# Shaping a minibinder against fission yeast Tum1

The target is Tum1, a probable 3-mercaptopyruvate sulfurtransferase from Schizosaccharomyces pombe.

Target sequence: MFSVGKKISFILPIKGVLQKLKDNAQKTVLLDATWYLPTDTKNGKKEYLESRLPGAQYFDIDEAKDHKNPLPHMLPPADEFASYVGKLGIDRNTNVIIYDRKGFFSSPRVFWTFKVFGHEHVFLFPNAFNAWKTEGLELETGEPRTPKPVVYEGAKLNKDLVASFDDIVKVIESPDAAGVHIVDARAHERFLGNVPESRPGLASGHIPTSINIPFTETTAAGITAPKPEEDLEKVFSSHGLTDKSVPIITSCGSGVTASVLFAALKECGFKDVRVYDESWSGYGKRANEDSSLLATGP

The starting binder, 80 residues long: DKYVRIRISGVDPELLRKFAEEVQRIAEKYGVKVEIYVDGDTIEITLRGLSEDTAEWLILELRFLAYEMGIKVEVEFRKE

In silico complex, binder last:
């Protein structure tokens, strides 16, 4: 079901993906953004090297980051982003279609990264491997294709898509006047402060005034795809998110699952959505040192 | 019948209890049956009544939870 007046969705079904791949007027690059926790026995790069969607390039979230920042997965500098994606054959006019093997887990983080640096032709392909096989299409195996490097021009951080710690502080110091919703994608027990954080020096709890929507509430069949738009609207409205003009800042542990909420909110037409890139990894340290930054419980 | 089994050992009992509570909450969300067996400092959690797709994503979510709580887990998926 389509909403009247809505722009074309950035979440593409297999037919939309195939249409863009057939279009000779504009180059399309598939990105495999598969990422697993360090404790997982699987490794996204190794799986990519064994098989991938035909012609897909690998986007490594752990490589394309700010290497000078000790926090995990922080956005790279704009020039380093440009250099990285240019080596993958992506210029500013390239259609970028992003998938991950689990469906809808790490690919929204890469989608958000492209949007942050001003790349407008970026799309998500959830449940990609199942959709590909159901269509009767074969995977590519053997040595991955080597893209011809290009120059990526005009990468510039869009502050309207990224929230800073100072932005968070402004919200919690004047919550009624700010009119901003902070949405936490973490597991409910972490939000409540009922479990200790695994990393040393992080407080247990959440950002004051924030609401908890564990990212899995926005996904279907586990985390293989986002829920249909009308079900997403029910999820968000059940948490008091009904006015699509109200600014929203998403947060999580390190910015990956906050980007799942970012994509789901944008699909529902929320106009002003930012990701707090530091998330709990940065904030929890400050909250451990300053209890005025910490809330616990419902 | 399909099941996911999680084995955890050598972890603080309070932390294990909180992990099990979160696993229970996640299982209730998906309608999955939970069996918990404790032997000394080892916990074995078995999740039943799930499809292969649900199992795969449950494993990822549980590994994410364990990672964030600093718990080392062994996870297996099996068909009976």
């Amino acid at each position: 079901m389509f909403s009247v007046g809505k722009k074309i969705s950035f979440i593409l079904p297999i037919k939309g993906v195939l249409q863009k791949l057939k279009d000779n007027a504009q180059k399309t690059v598939l990105l495999d953004a598969t990422w697993y926790l360090p404790t997982d026995t699987k490794n996204g790069k190794k799986e990519y090297l064994e098989s991938r969607l035909p012609g897909a390039q690998y986007f490594d979230i752990d490589e394309a980051k700010d290497h000078k920042n000790p926090l995990p997965h922080m956005l790279p500098p704009a020039d380093e982003f440009a250099s990285y994606v240019g080596k993958l054959g992506i210029d500013r006019n390239t259609n970028v279609i992003i998938y991950d093997r689990k469906g809808f887990f790490s690919s929204p983080r890469v989608f958000w990264t492209f949007k942050v640096f001003g790349h407008e032709h970026v799309f998500l392909f959830p449940n990609a491997f199942n959709a590909w096989k159901t269509e009767g299409l074969e995977l590519e195996t053997g040595e991955p294709r080597t893209p011809k490097p290009v120059v990526y021009e005009g990468a510039k951080l869009n502050k309207d898509l990224v929230a800073s710690f100072d932005d968070i502080v402004k919200v919690i110091e004047s919550p009624d006047a700010a009119g901003v919703h902070i949405v936490d994608a973490r597991a409910h027990e972490r939000f409540l402060g009922n479990v200790p954080e695994s990393r040393p020096g992080l407080a247990s709890g959440h950002i004051p005034t924030s609401i908890n929507i564990p990212f899995t509430e926005t996904t279907a069949a586990g985390i293989t795809a986002p829920k249909p738009e009308e079900d997403l609207e029910k999820v968000f409205s059940s948490h008091g998110l009904t006015d699509k003009s109200v600014p929203i800042i998403t947060s999580c542990g390190s910015g990956v699952t906050a980007s799942v909420l970012f994509a789901a909110l944008k699909e529902c037409g929320f106009k002003d959505v930012r990701v707090y890139d530091e998330s709990w990894s940065g904030y929890g340290k400050r909250a451990n040192e300053d209890s005025s930054l910490l809330a616990t419980g419902p | 019948d399909k099941y996911v089994r999680i084995r955890i050992s050598g972890v603080d009992p309070e932390l294990l209890r909180k992990f099990a509570e979160e696993v229970q909450r996640i299982a209730e969300k998906y309608g999955v049956k939970v069996e918990i067996y404790v032997d000394g400092d080892t916990i074995e959690i078995t999740l039943r009544g799930l499809s292969e797709d649900t199992a795969e994503w449950l494993i990822l979510e549980l590994r994410f939870l364990a990672y964030e709580m600093g718990i080392k887990v062994e996870v297996e998926f099996r068909k009976e």

The site on the target consists mostly of loops, with some helical residues. It includes nonpolar side chains (L37, F105, F215, I223), polar ones (N127, N130, T216) and charged ones (K42, K102, E189, R190).

None of these binders has been made or assayed, so every structure and outcome is a prediction. Each round is compared with the reference, the best design so far. At first this is the starting binder, which has no reliable placement on the target.

## Round 1: K18Y, E22L and M69L

Q: Binder K18 and E22 in helix 1 become tyrosine and leucine, and M69 in helix 2 becomes leucine. None has assignable contacts. What does a more hydrophobic surface do?

A: The design scores as poorly as the reference and is set aside. Its placement stays uncertain, so contacts offer no explanation.

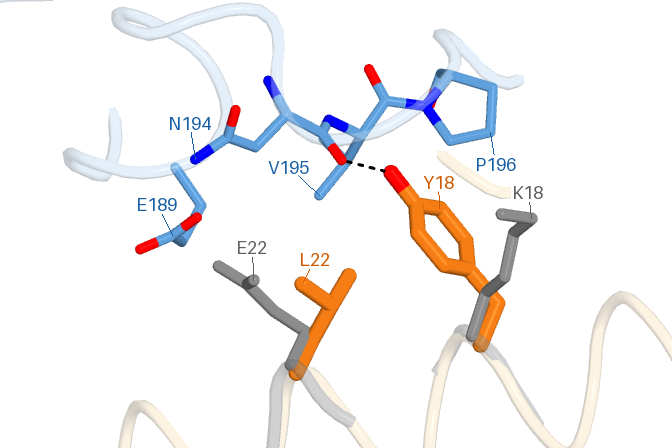
K18Y and E22L near target E189, N194, V195 and P196, with the old binder overlaid on the new pose, old side chains gray, new ones orange and target residues blue. The close-ups each come from a single predicted structure, whose polar contacts are dashed; the text goes by what most predictions agree on, which may be fewer bonds.

## Round 2: F64W and M69L

Q: M69L now comes with F64W, which enlarges an aromatic ring on binder helix 2. Neither old residue has a known partner. Does the bigger ring matter?

A: The pair is predicted to be neutral and is dropped. The binder still finds no definite position.

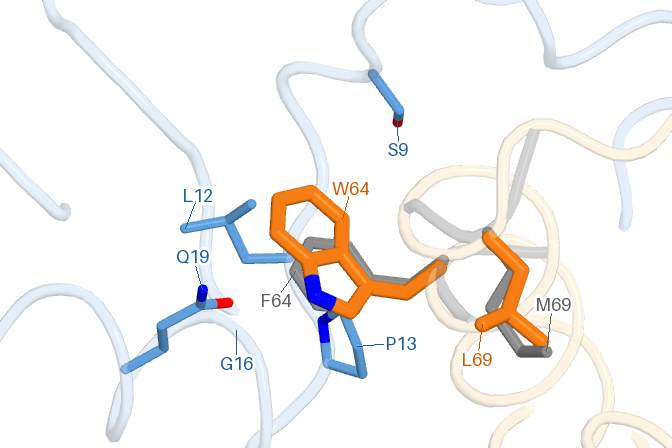
F64W and M69L near target S9, L12, P13, G16 and Q19, with the old binder overlaid on the new pose.

## Round 3: E22F and M69L

Q: What if M69L is paired with E22F, exchanging a binder acid of unknown contacts for an aromatic ring?

A: The prediction is just as poor and the pose just as unsettled. The starting binder remains the reference.

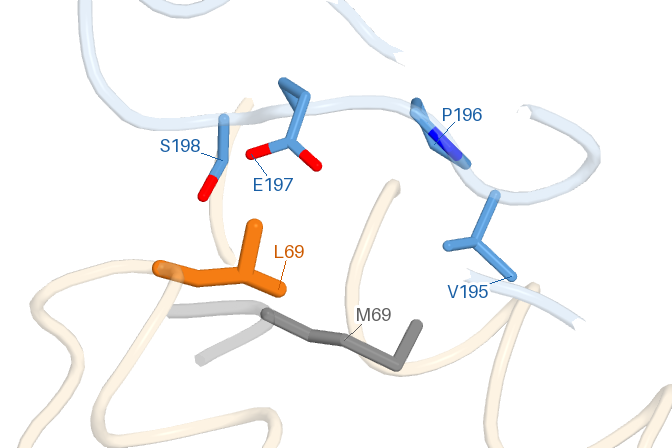
M69L beside target V195, P196, E197 and S198.

## Round 4: L60F, F64W and M69L

Q: F64W and M69L return with L60F, one helical turn from binder position 64. The old residues' contacts are undefined. How do neighbouring rings fare?

A: This design scores above the reference and replaces it, carrying all three changes forward. Only L60F separates it from round 2, so phenylalanine helps in this background. A broader nonpolar face may be the reason, but the pose remains too uncertain to tell.

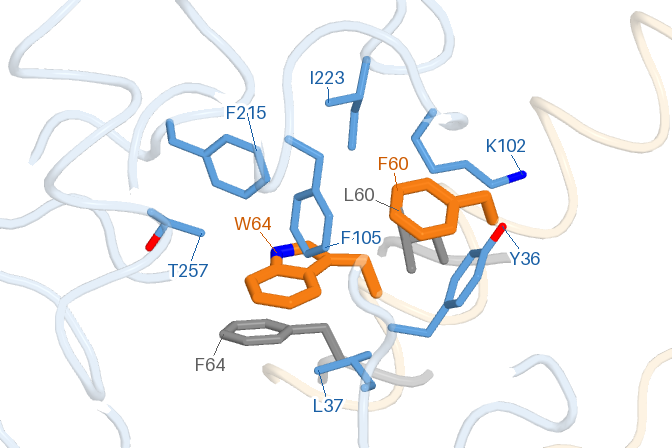
L60F and F64W among target Y36, L37, K102, F105, F215 and I223.

## Round 5: E22R and Q24I

Q: In binder helix 1, E22R reverses a charge and Q24I removes an amide, both at positions without established contacts. What follows?

A: Predicted affinity falls, and both changes are discarded. With no dependable pose, the cause is unclear.

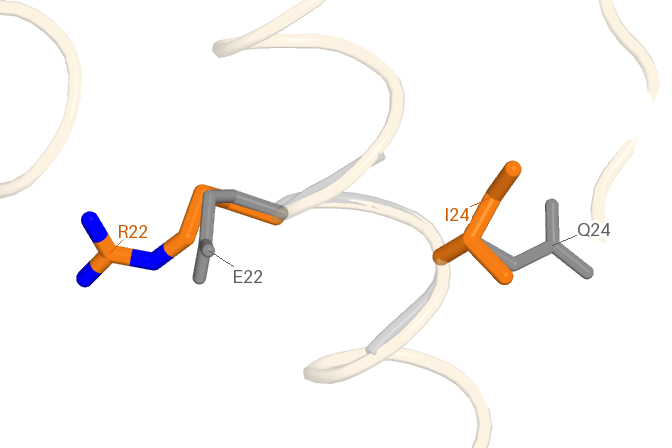
E22R and Q24I, with the old binder overlaid on the new pose and no target residue near enough to draw.

## Round 6: K18R

Q: Binder K18, whose partners are unresolved, becomes arginine. Does the shape of the positive group count?

A: The change is predicted to be neutral, and lysine stays. Charge is conserved, but the placement is too doubtful to say more.

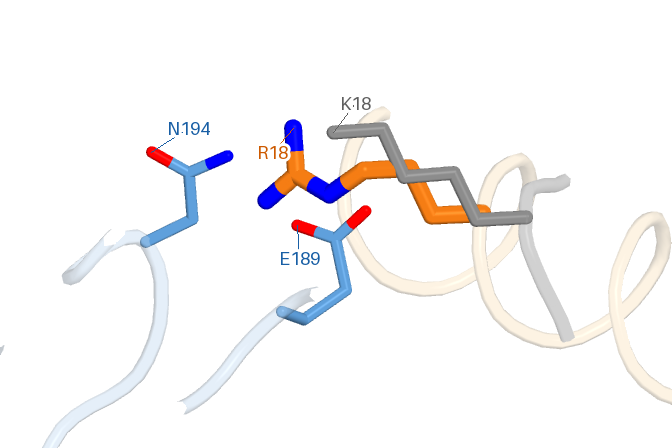
K18R near target E189 and N194.

## Round 7: V32I and E61Y

Q: Binder loop residue V32 grows to isoleucine, and E61 in helix 2 becomes tyrosine. Neither has defined contacts. What would you expect?

A: Predicted affinity rises sharply, giving a new reference with a well-defined pose. Binder Y61 rests against target T216, while I32 makes no lasting contact. Replacing a charge with a ring beside F60 and W64 plausibly extends the binder's aromatic face, although neither change is tested alone.

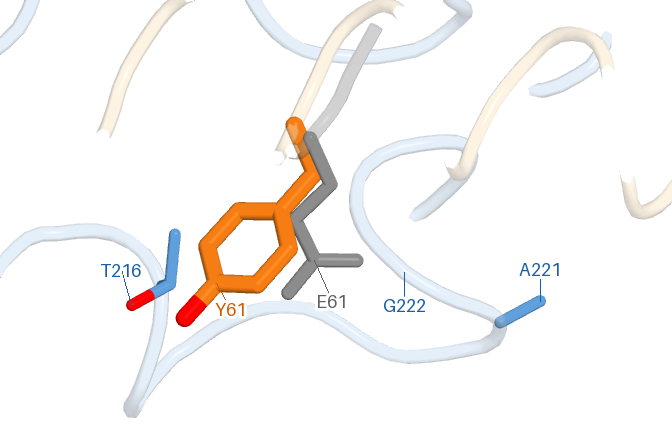
E61Y beside target T216, A221 and G222.

## Round 8: K29E and D53Y

Q: Binder K29 has no regular partner, and D53 only grazes target N130 and K133. What do glutamate at 29 and tyrosine at 53 bring?

A: The design scores about level with the reference and is not kept. Binder Y53 hydrogen-bonds to target N127 and lies against N127 and N130, while E29 stays unengaged. Binder Y30 and Y61 gain contacts with target A221 and G222, respectively, but binder L15 loses target E189. Gains and losses may cancel.

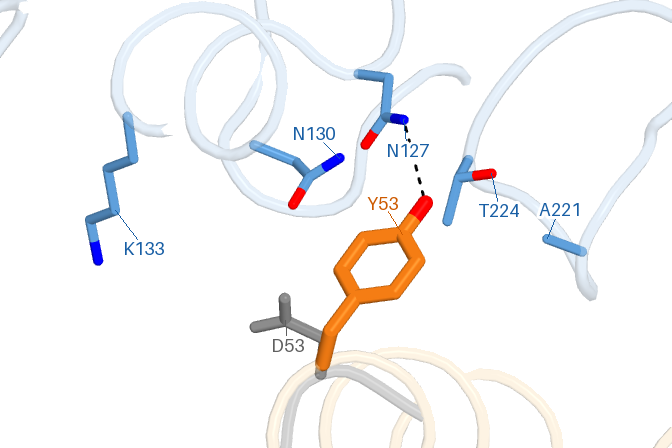
D53Y near target N127, N130, K133, A221 and T224.

## Round 9: W57H

Q: Binder W57 lies against target A221, G222 and T224. What happens with the smaller histidine?

A: Predicted affinity hardly moves, and tryptophan stays. H57 keeps G222 and T224 but loses A221, which binder Y30 picks up. Binder Y61 also reaches target I223, and binder W64 reaches target R186. These adjustments may compensate for the smaller ring.

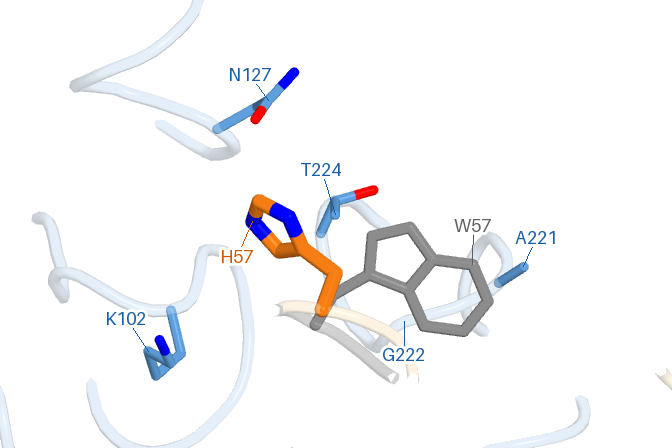
W57H near target K102, N127, A221, G222 and T224.

## Round 10: V75I

Q: Binder V75, in strand 4, makes no persistent target contact. Does an extra carbon register?

A: The modelled interface is essentially unchanged, so the reference stands. I75 does not engage the target either, which probably explains the result.

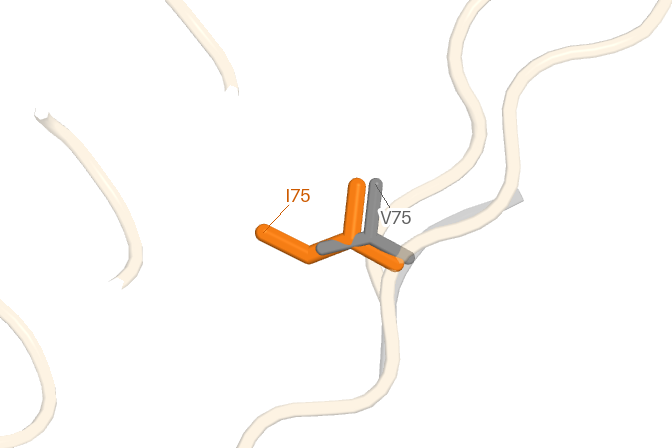
V75I, with no target residue near enough to draw.

## Round 11: G40N and L69M

Q: Binder loop residue G40, which has no stable target partner, becomes asparagine. L69, resting on target E189, reverts to methionine. What is the effect?

A: Together they are predicted to be neutral, and neither is retained. N40 stays unengaged, M69 only brushes target E189 and V195, and binder W57 loses target T224. Close packing at position 69 appears dispensable here.

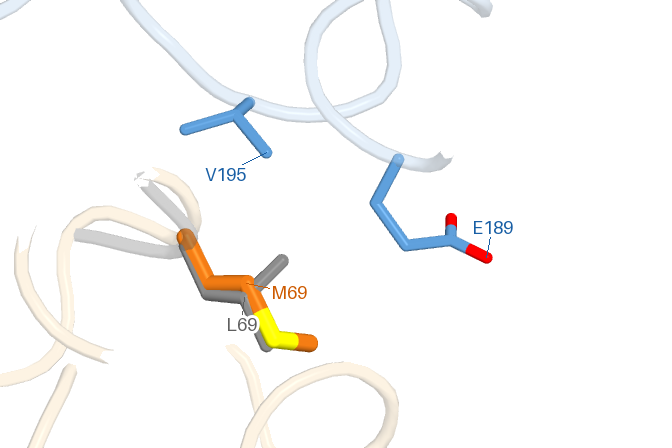
L69M beside target E189 and V195.

## Round 12: D12N, D53Y, E56D and V75I

Q: D53Y and V75I return with D12N and E56D. Binder D12 skims target N194, D53 skims N130 and K133, E56 just reaches K102, and V75 has no target partner. How does the combination fare?

A: The modelled interface improves slightly, and all four changes enter the reference. Binder D56 forms salt bridges with target K42 and K102, while Y53 hydrogen-bonds to target N127 and leans on N130. N12 remains marginal, I75 remains unengaged, and binder Y67 loses target P38.

The shorter acid may sit better between the lysines. That fits the neutral rounds containing D53Y or V75I, but no variant isolates E56D.

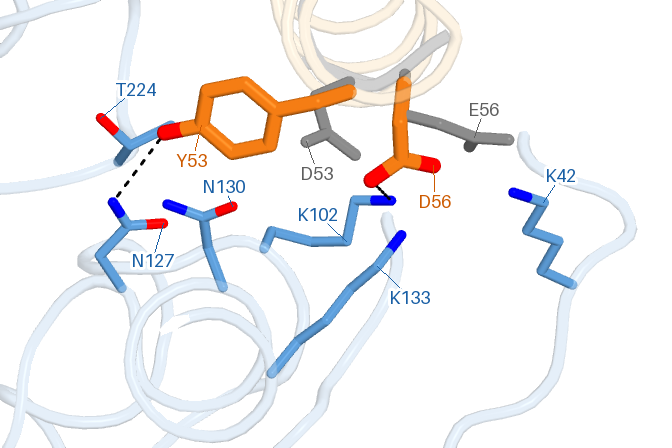
D53Y and E56D near target K42, K102, N127, N130 and K133.

## Round 13: L15K and E68W

Q: Binder L15 rests on target E189 and V195. Binder E68 sits against target A187, hydrogen-bonds to its backbone and forms a salt bridge with R190. What do lysine at 15 and tryptophan at 68 do?

A: Predicted affinity falls steeply, and the pair is rejected. The binder no longer has a trustworthy pose from which to read contacts. Tryptophan cannot reproduce the acid's salt bridge, and lysine puts a charge where leucine met V195, so either change or both could be responsible.

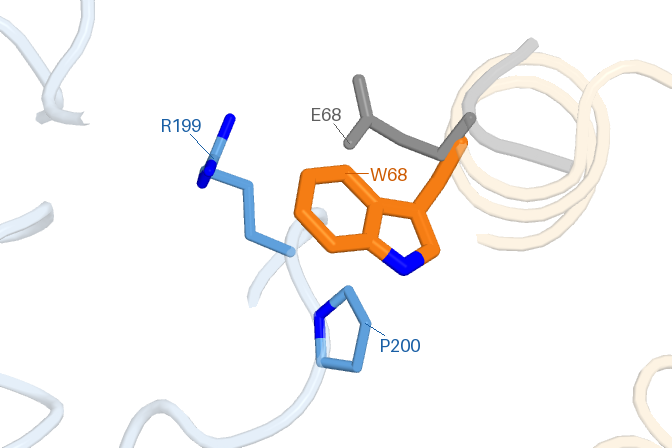
E68W near target R199 and P200, with the old binder overlaid on the new pose.

## Round 14: Y53S, W64I and L69K

Q: Binder Y53 engages target N127 and N130, W64 nestles among target L37, F105, A187, F215 and T216, and L69 meets target E189. What if they become serine, isoleucine and lysine?

A: The modelled interface deteriorates greatly, and the reference holds. S53 loses its partners, and I64 keeps L37, F105 and F215 but gives up A187 and T216. K69 merely grazes target A187 and V195, forming no salt bridge with E189.

Binder K18 also loses its salt bridge to target E189, and L15 loses target V195, despite new contacts from binder W57, Y61 and Y67. Poorer filling around position 64 is a plausible cause, but the three effects cannot be separated.

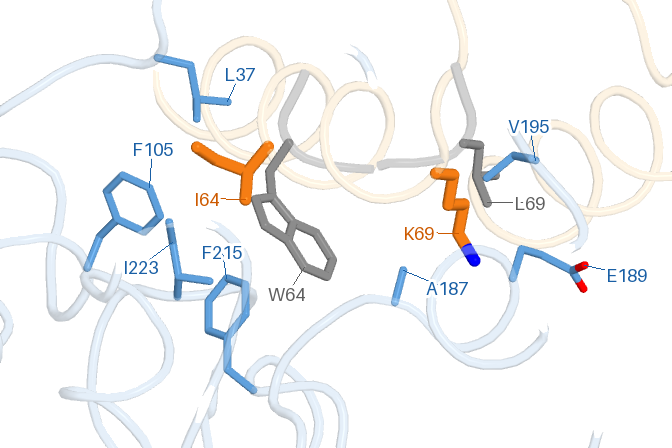
W64I and L69K among target L37, F105, A187, E189, V195 and F215.

## The resulting design

The best design is that of round 12. It scores far above the start, has a confidently predicted interface, and carries D12N, V32I, D53Y, E56D, L60F, E61Y, F64W, M69L and V75I.

Final sequence: DKYVRIRISGVNPELLRKFAEEVQRIAEKYGIKVEIYVDGDTIEITLRGLSEYTADWLIFYLRWLAYELGIKVEIEFRKE

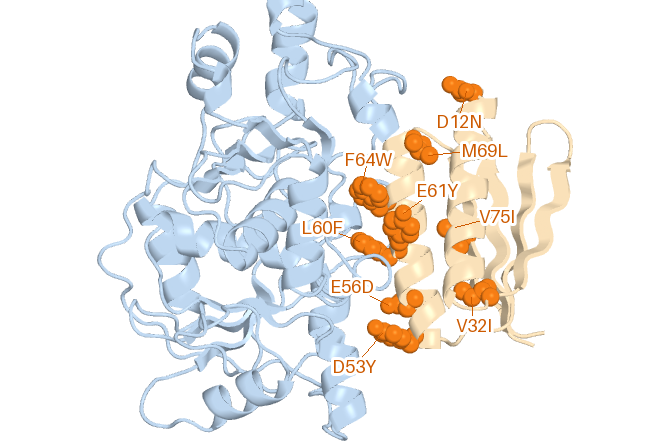
The whole final complex, with the target pale blue, the binder pale orange and side chains that differ from the start as orange spheres.

## What this target wants from a binder

The predictions favor an aromatic face on binder helix 2. F60 meets target Y36, K102, F105 and I223, Y61 covers T216 and I223, and the large W64 spans the patch around L37, F105 and F215. Binder W57 and Y67 flank this core, with histidine tolerated at 57.

Around that face, the favored design pairs charges: binder D56 with target K42 and K102, E68 with target R190, and K18 with target E189. Binder Y53 adds a hydrogen bond to target N127. Nonpolar side chains at binder positions 15 and 69 sit near target E189 and V195, with leucine or methionine acceptable at 69.

The predictions argue against shrinking 53 and 64 while charging 69, and against charging 15 while replacing the acid at 68 with a bulky ring. E22R with Q24I is also disfavored. Each warning applies to a combination, since those changes are never tried singly.